# A Nanobody Interface with an Spx/MgsR Regulator

The target, an Spx/MgsR family transcriptional regulator from Eubacterium cellulosolvens, had this sequence: MVKVYCDSECSTCRKALNWLDENRIDYTVIDIRENHPDEWTLRRWRKKSGLPLQRFFNTSSRRYREMGLSKKLQGMSEKEMYKLLASDGMLVSRPLVVTDHSVLAGFREAEWMNGEFDYLS

The starting binder was this nanobody, numbered sequentially along its chain: QVQLQESGGGLVQPGGSLRLSCAASGSTSDLGIMGWYRQVPGKERELVATIGRSGNAYFADSARGRFTISRGNAKNTVYLQMNNLKPEDTAVYYCWSRSRFPPPTETWGQGTQVTVSS

The two are predicted to dock like this:
């Protein structure tokens, strides 16, 4: 089952859901504002994604910019990054696609074209 | 919250054409993908065609080349043009849609009968 963690107020999430529909992907949507991941979940998702942990930060958020994270993350340990992401769901990247075998962070069409998806039938 | 109403079904001879219409009403601003399924009695519903908000269409193998699907400018209507109909196309045709945002909601129409016989 493909789960898409989204924020309905996010234009990138709208684009991503349209892309999934255009490719007839069978997915469910979870509101990331009400269901943001804890530290243990983030560690599992990061491992499944094979991505650097920085990819899990919502760089377009006001909180990200106000905290100066583009610079501060360079000096932050991964343990500190996990705790920060788990403490504030507004800092977590969206959309997030979670499948049984993989995780995609943010909408990047080239990465999603290679994604392992279930299809409507 | 969303209701789907089909029209356009009926009886047609082999080789003939029908155009099915589906109108969505209610809270339609977040409708995503729409499409058509069909069901022959005693069998599972099967996908016939889908269309996204941008107009990108998909067809099951049984429909490809004979059917086309389109979506109205307001995105709350969908049309299935069925050409070169065959007896095996006889079924109840259901309009289907899925909303884009939580809670994700599939909605089904009541169905319209298509009968292809001489």
């Amino acid at each position: 089952m493909v789960k898409v963690y989204c924020d309905s107020e996010c234009s990138t999430c709208r684009k991503a859901l349209n892309w999934l529909d255009e490719n007839r992907i069978d997915y469910t949507v979870i509101d990331i504002r009400e269901n943001h991941p804890d530290e243990w979940t983030l560690r599992r998702w990061r491992k499944k994604s094979g991505l650097p942990l920085q990819r899990f930060f919502n760089t377009s958020s006001r909180r990200y910019r106000e905290m100066g994270l583009s610079k501060k993350l360079q000096g932050m340990s991964e343990k500190e990054m996990y705790k920060l992401l788990a403490s504030d769901g507004m800092l977590v990247s969206r959309p997030l696609v979670v499948t049984d075998h993989s995780v995609l962070a943010g909408f990047r069409e080239a990465e999603w074209m290679n994604g392992e998806f279930d299809y409507l039938s | 919250q969303v209701q789907l109403q089909e029209s356009g079904g009926g009886l047609v001879q082999p080789g003939g054409s029908l155009r099915l219409s589906c109108a969505a009403s209610g809270s339609t601003s977040d409708l995503g993908i729409m499409g058509w399924y069909r069901q022959v009695p005693g069998k599972e519903r099967e996908l016939v065609a889908t269309i996204g908000r941008s107009g990108n269409a998909y067809f099951a193998d049984s429909a490809r080349g004979r059917f086309t699907i389109s979506r109205g400018n307001a995105k709350n209507t969908v049309y299935l043009q069925m050409n070169n109909l065959k007896p095996e196309d006889t079924a109840v045709y259901y309009c289907w849609s899925r909303s884009r945002f939580p809670p994700p909601t599939e909605t089904w129409g009541q169905g319209t009968q298509v009968t292809v016989s001489s």

The site comprised a target helix bearing Arg14, Leu17, Asn18, Asp21 and Glu22, the following stretch from Arg24 to Val29, a loop around Ser8, and the C-terminal Leu120 and Ser121. All three binder loops, CDR1 to CDR3, contributed. Structures and outcomes alike were computed rather than measured, and may be mistaken. Each step mutated the baseline, the best design up to that point.

## The helix end at Asp21 and Glu22

Step 1 made Gly52→Ala in the binder's CDR2, and predicted affinity went up. Glycine had only grazed target Glu22, whereas alanine packed against it. The added methyl group probably filled a small gap, outweighing the loss of a backbone hydrogen bond between binder Ser54 and Glu22. The mutation was kept.

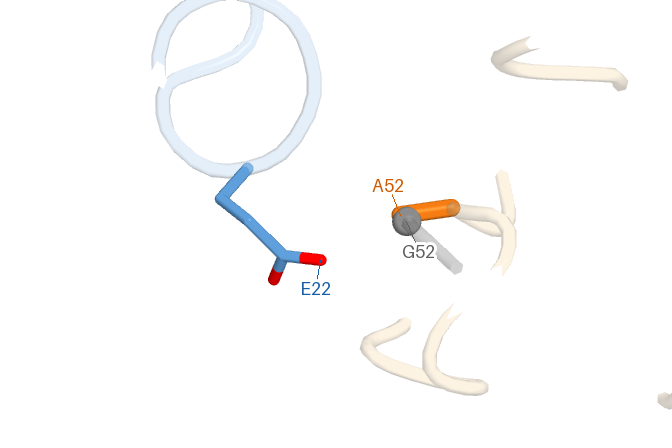
Gly52→Ala beside target Glu22, with the old side chain gray, the new one orange and target residues blue. Only one of the repeated predictions is pictured each time, with dashes for its possible hydrogen bonds; the description keeps to bonds found in a majority of the models.

In step 2, the predicted effect of Asn56→Ile, also in CDR2, was an improvement. A hydrogen bond to target Glu22 gave way to packing on the same residue, and binder Ala52 now reached target Asp21 too. Glutamate has a nonpolar stem behind its charged tip, which may have suited isoleucine. Ile56 joined the baseline.

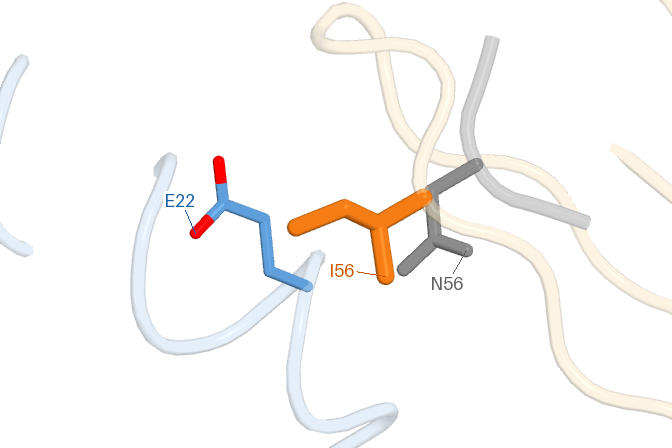
Asn56→Ile beside target Glu22.

Step 3 introduced Gly32→Phe in CDR1, and estimated affinity was far below the baseline's. Glycine had lain at the edge of contact with target Asp21, but the variant could not be placed reliably on the target. The ring may have lacked room, or the loop may have needed glycine's flexibility.

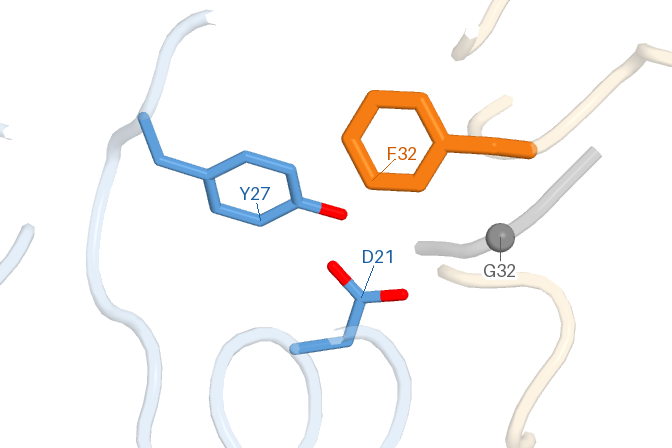
Gly32→Phe near target Asp21 and Tyr27.

## CDR3 and the neighbouring loops

Step 4 combined Asp30→Ser and Ile33→Val in CDR1 with Phe101→Met in CDR3. The variant was expected to bind much less tightly, and its binding mode was uncertain. Asp30 had made no consistent contact, but Ile33 had packed on target Asp21 and Arg24, with a backbone hydrogen bond to Asp21. Phe101 had covered target Ser8, Arg14 and Leu17. Shortening the isoleucine or losing the ring could each have loosened the fit.

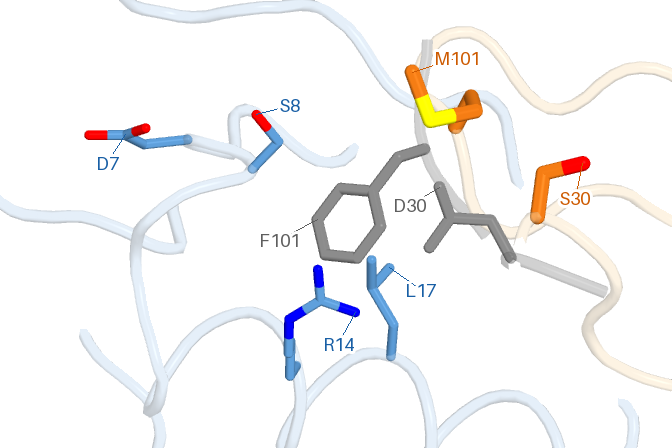
Phe101→Met and Asp30→Ser, laid onto the baseline pose, with target Asp7, Ser8, Arg14 and Leu17.

Step 5, comprising Asp30→Glu, Ile56→Ser and Phe101→Tyr, was predicted to destabilize binding greatly. No dependable model of the complex emerged. Serine removed most of the side chain that had rested on target Glu22, while tyrosine added a hydroxyl to the ring beside target Leu17. Neither could be separated from the lengthening of the acid at binder position 30.

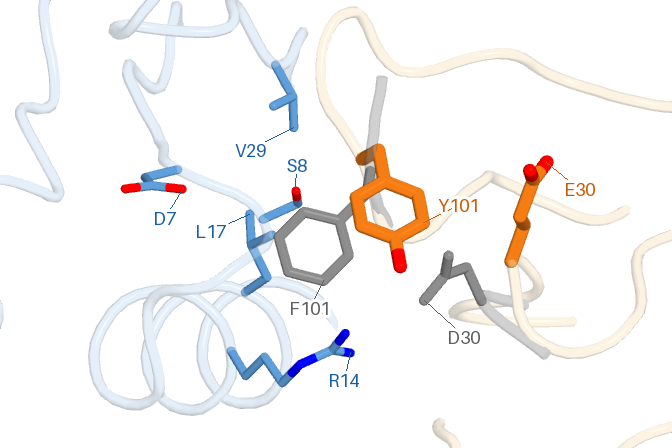
Phe101→Tyr and Asp30→Glu, laid onto the baseline pose, with target Asp7, Ser8, Arg14, Leu17 and Val29.

Step 6 made Ile56→Lys in CDR2, and predicted affinity went down. Lysine packed on target Glu22 as isoleucine had, but formed no salt bridge despite the opposite charges. Taken with step 2, this suggested that a compact hydrophobic group served better here than a polar or charged one.

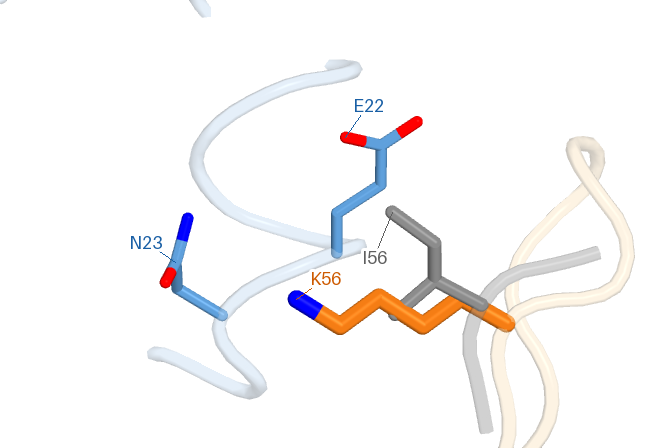
Ile56→Lys beside target Glu22 and Asn23.

In step 7, the computed effect of Arg98→Leu in CDR3 was a large reduction in binding. Arginine had formed a salt bridge with target Asp21, donated a hydrogen bond to the backbone of Ile25 and packed on Tyr27. Leucine could supply neither polar interaction, which probably explained why the variant found no convincing position.

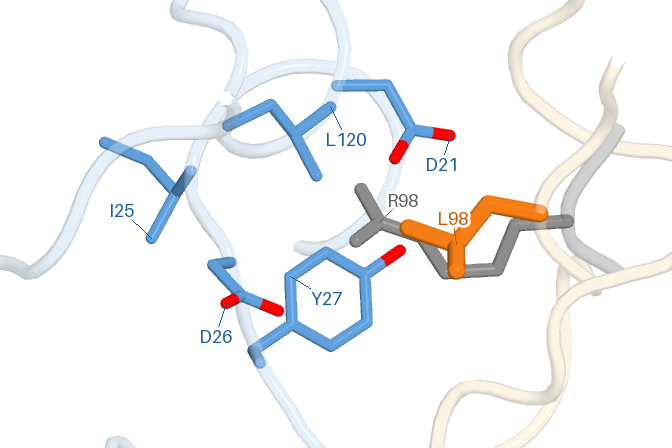
Arg98→Leu, laid onto the baseline pose, with target Asp21, Ile25, Asp26, Tyr27 and Leu120.

Step 8 joined Tyr58→Glu in CDR2 with Arg100→Trp and Pro104→Ser in CDR3, and estimated affinity was higher than the baseline's. Arg100 had packed on target Leu17 and hydrogen-bonded to Asn18, but had also held a positive charge near Arg14. Tryptophan removed that likely repulsion, spread across all three residues and hydrogen-bonded to Asp21.

Binder Pro104 had rested on target Val29; serine instead hydrogen-bonded to that residue's backbone and packed on Thr28. Glu58 lay against target Arg24 as tyrosine had, without a salt bridge. Elsewhere, binder Thr50 gained packing on Arg24, and Ser54 gained hydrogen bonds to Asn18. No mutation could be credited alone, and all three were carried forward.

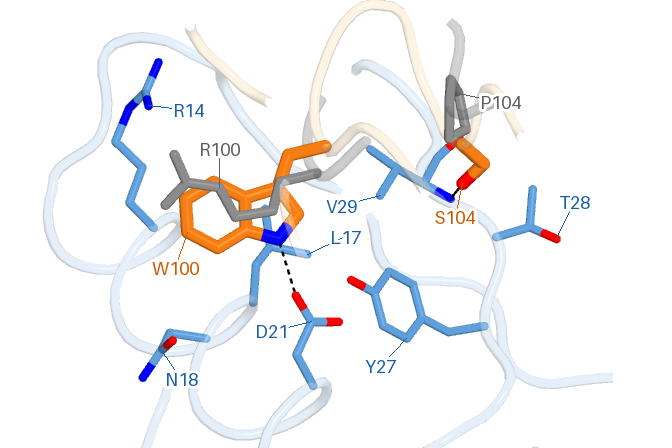
Arg100→Trp and Pro104→Ser with target Arg14, Leu17, Asn18, Asp21, Tyr27, Thr28 and Val29.

## The helix face, Arg24 and the C-terminus

Step 9 made Ala52→Val in CDR2, a variant expected to bind much less tightly. Valine still packed on target Asp21 and Glu22, and binder Trp100 gained a hydrogen bond to Tyr27. However, binder Ile33 lost its backbone hydrogen bond to Asp21, and framework Leu47 left target Leu120 and Ser121. A space that accepted a methyl group apparently could not take a branched side chain without shifting the binder.

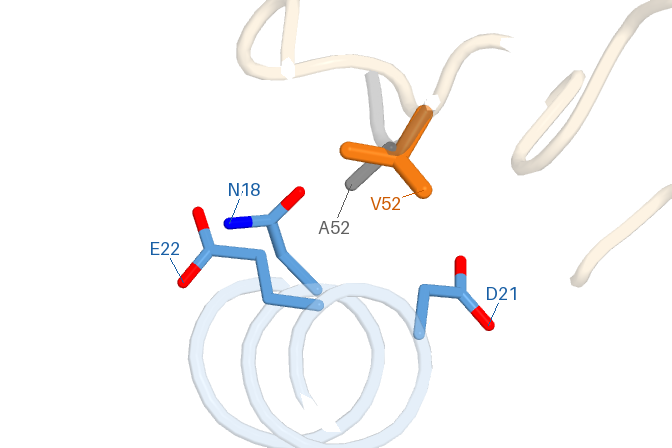
Ala52→Val beside target Asn18, Asp21 and Glu22.

Step 10 combined Gly32→Pro, Glu58→Leu and Ser104→Ala, and was predicted to be strongly destabilizing for binding. The complex could not be modelled with confidence. Proline restricted the CDR1 backbone near target Asp21, leucine removed an acid beside Arg24, and alanine removed a hydroxyl near Thr28 and Val29. The result fitted a need for glycine at binder position 32 without isolating it.

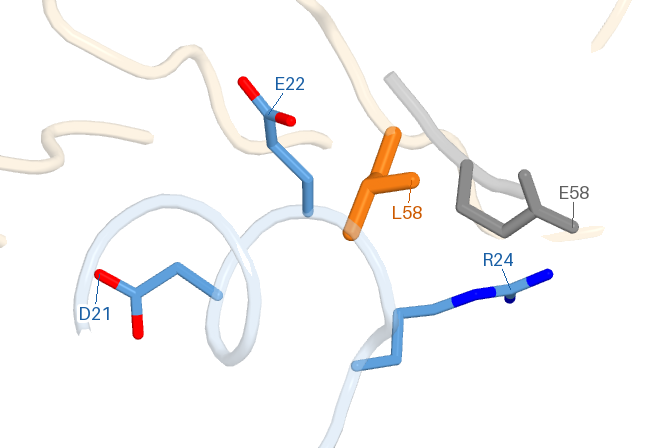
Glu58→Leu near target Asp21, Glu22 and Arg24.

Step 11 made Trp96→Tyr in CDR3, and predicted affinity fell. Tryptophan had packed on target Leu120, whereas tyrosine held no stable contact, perhaps because its smaller ring fell short. Binder Leu47 also lost the target's C-terminus. Around target Arg24, binder Ile33 gained packing and Thr50 traded packing for hydrogen bonds, evidently without making up the loss.

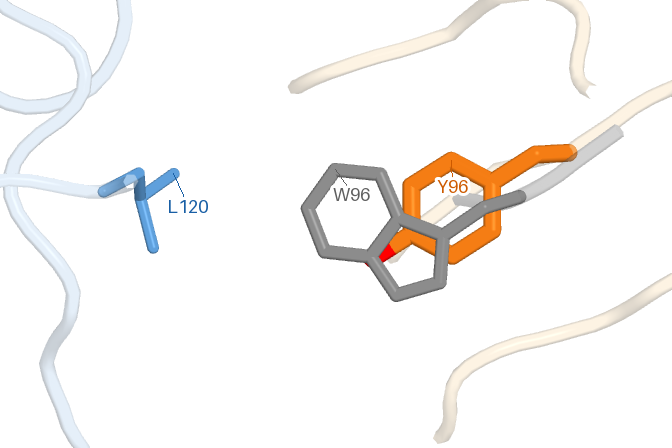
Trp96→Tyr near target Leu120.

In step 12, the predicted effect of Ser54→Ala in CDR2 was a large reduction in binding. Serine had hydrogen-bonded to target Asn18 and Glu22, with its backbone also engaging Asn18. Alanine merely brushed both residues, and binder Leu47 lost contact with Leu120. The hydroxyl therefore seemed to secure this loop to the helix.

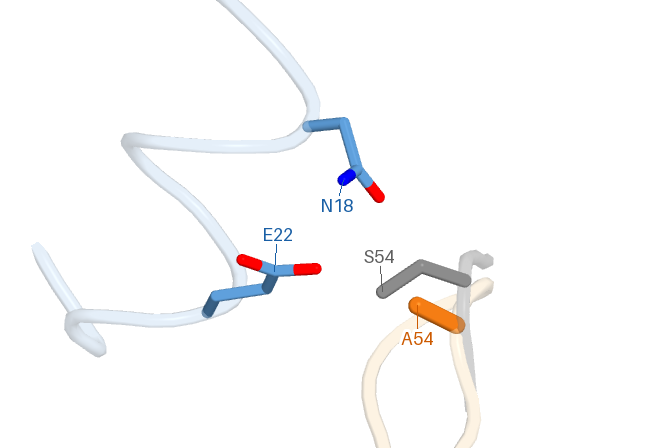
Ser54→Ala beside target Asn18 and Glu22.

## The surface around Asn18 and Asp21

Step 13 brought together Ile33→Val, Ala52→Leu and Ser104→His, and estimated affinity was far lower than the baseline's. No reliable binding mode was found. Valine trimmed a side chain that had packed on target Asp21, while histidine added bulk beside Thr28 and Val29. Given step 9, crowding of Asp21 and Glu22 by leucine was a plausible but unproven cause.

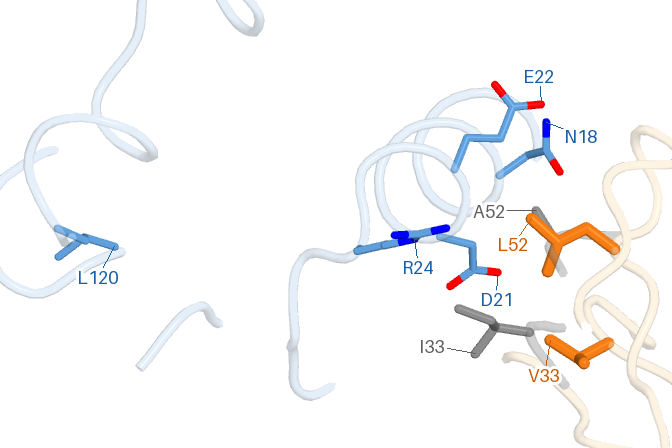
Ala52→Leu and Ile33→Val with target Asn18, Asp21, Glu22, Arg24 and Leu120.

Step 14 made Arg53→Tyr in CDR2, and the variant was expected to bind less tightly. Both side chains only skimmed target Asn18, so local contacts did not explain the result. More distant contacts changed as in step 11: binder Leu47 released the target's C-terminus, while Ile33 and Thr50 rearranged around Arg24.

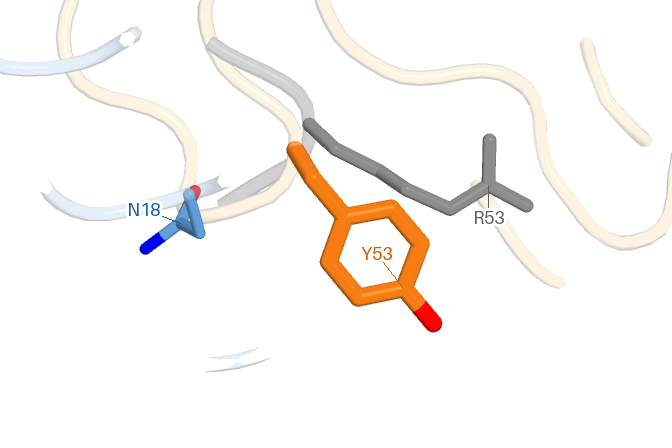
Arg53→Tyr near target Asn18.

Step 15, Arg98→Ser in CDR3, was predicted to destabilize binding severely. As with leucine, the variant's placement was uncertain. Serine was polar but uncharged, and probably too short to replace arginine's contacts with target Asp21, Ile25 and Tyr27. Both reach and charge appeared to matter.

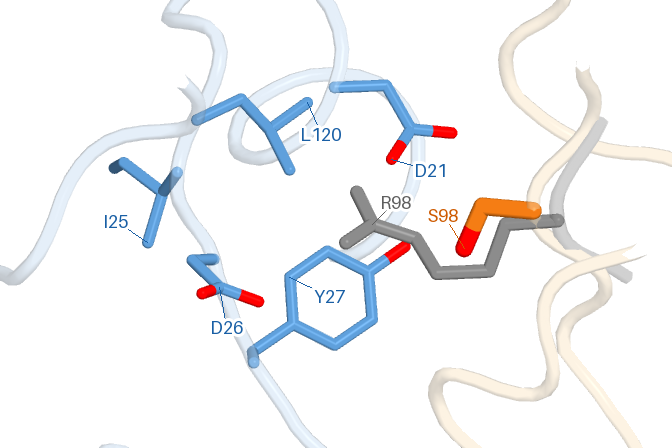
Arg98→Ser, laid onto the baseline pose, with target Asp21, Ile25, Asp26, Tyr27 and Leu120.

Step 16 made Thr50→Gln, Ala52→Gln and Ser54→Gln in CDR2, and predicted affinity dropped sharply. No credible arrangement of the complex remained. These small residues had sat against target Arg24, Asp21, Glu22 and Asn18. Glutamine can hydrogen-bond, but the longer side chains together probably crowded this close approach.

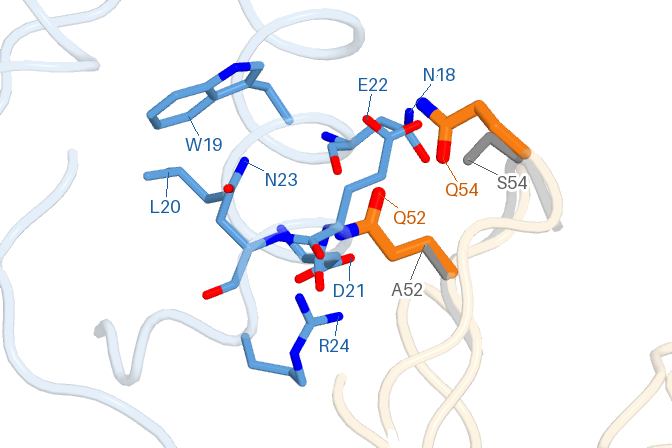
Ser54→Gln and Ala52→Gln, laid onto the baseline pose, with target Asn18 through Arg24.

## What the target wants from a binder

The best design was that of step 8, carrying Gly52→Ala, Asn56→Ile, Tyr58→Glu, Arg100→Trp and Pro104→Ser. Its interface was modelled with confidence, and it was predicted to bind far better than the starting nanobody.

Its sequence was: QVQLQESGGGLVQPGGSLRLSCAASGSTSDLGIMGWYRQVPGKERELVATIARSGIAEFADSARGRFTISRGNAKNTVYLQMNNLKPEDTAVYYCWSRSWFPPSTETWGQGTQVTVSS

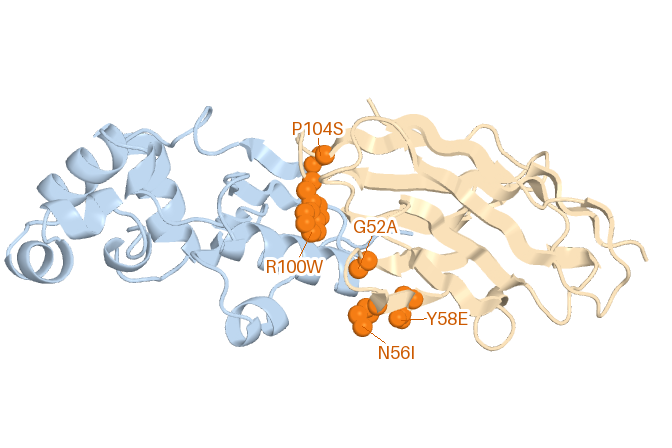
The final complex, with the target pale blue, the binder pale orange and side chains that differ from the start shown as orange spheres.

The predictions favored a close fit around target Asp21 and Glu22. Binder position 98 called for arginine's length and charge, position 54 for a small hydroxyl beside Asn18 and Glu22, position 52 for a methyl group, and position 56 for a compact hydrophobic side chain. At the edge of the site, tryptophan was preferred at position 96, against target Leu120.

Other favored residues were never tested singly. Binder Trp100 and Phe101 offered aromatic surfaces to target Leu17 and its surroundings, Ser104 engaged the backbone of Val29, and Thr50 and Glu58 lay on Arg24. Binder Ile33 held target Asp21, and in the final model Asp30 formed a salt bridge with Arg14.

The predictions argued against bulk at binder position 32, anything larger than alanine at 52, tyrosine at 53, lysine at 56, and loss of the polar groups at 54 and 98. They also hinted that positive charge was best kept away from target Arg14.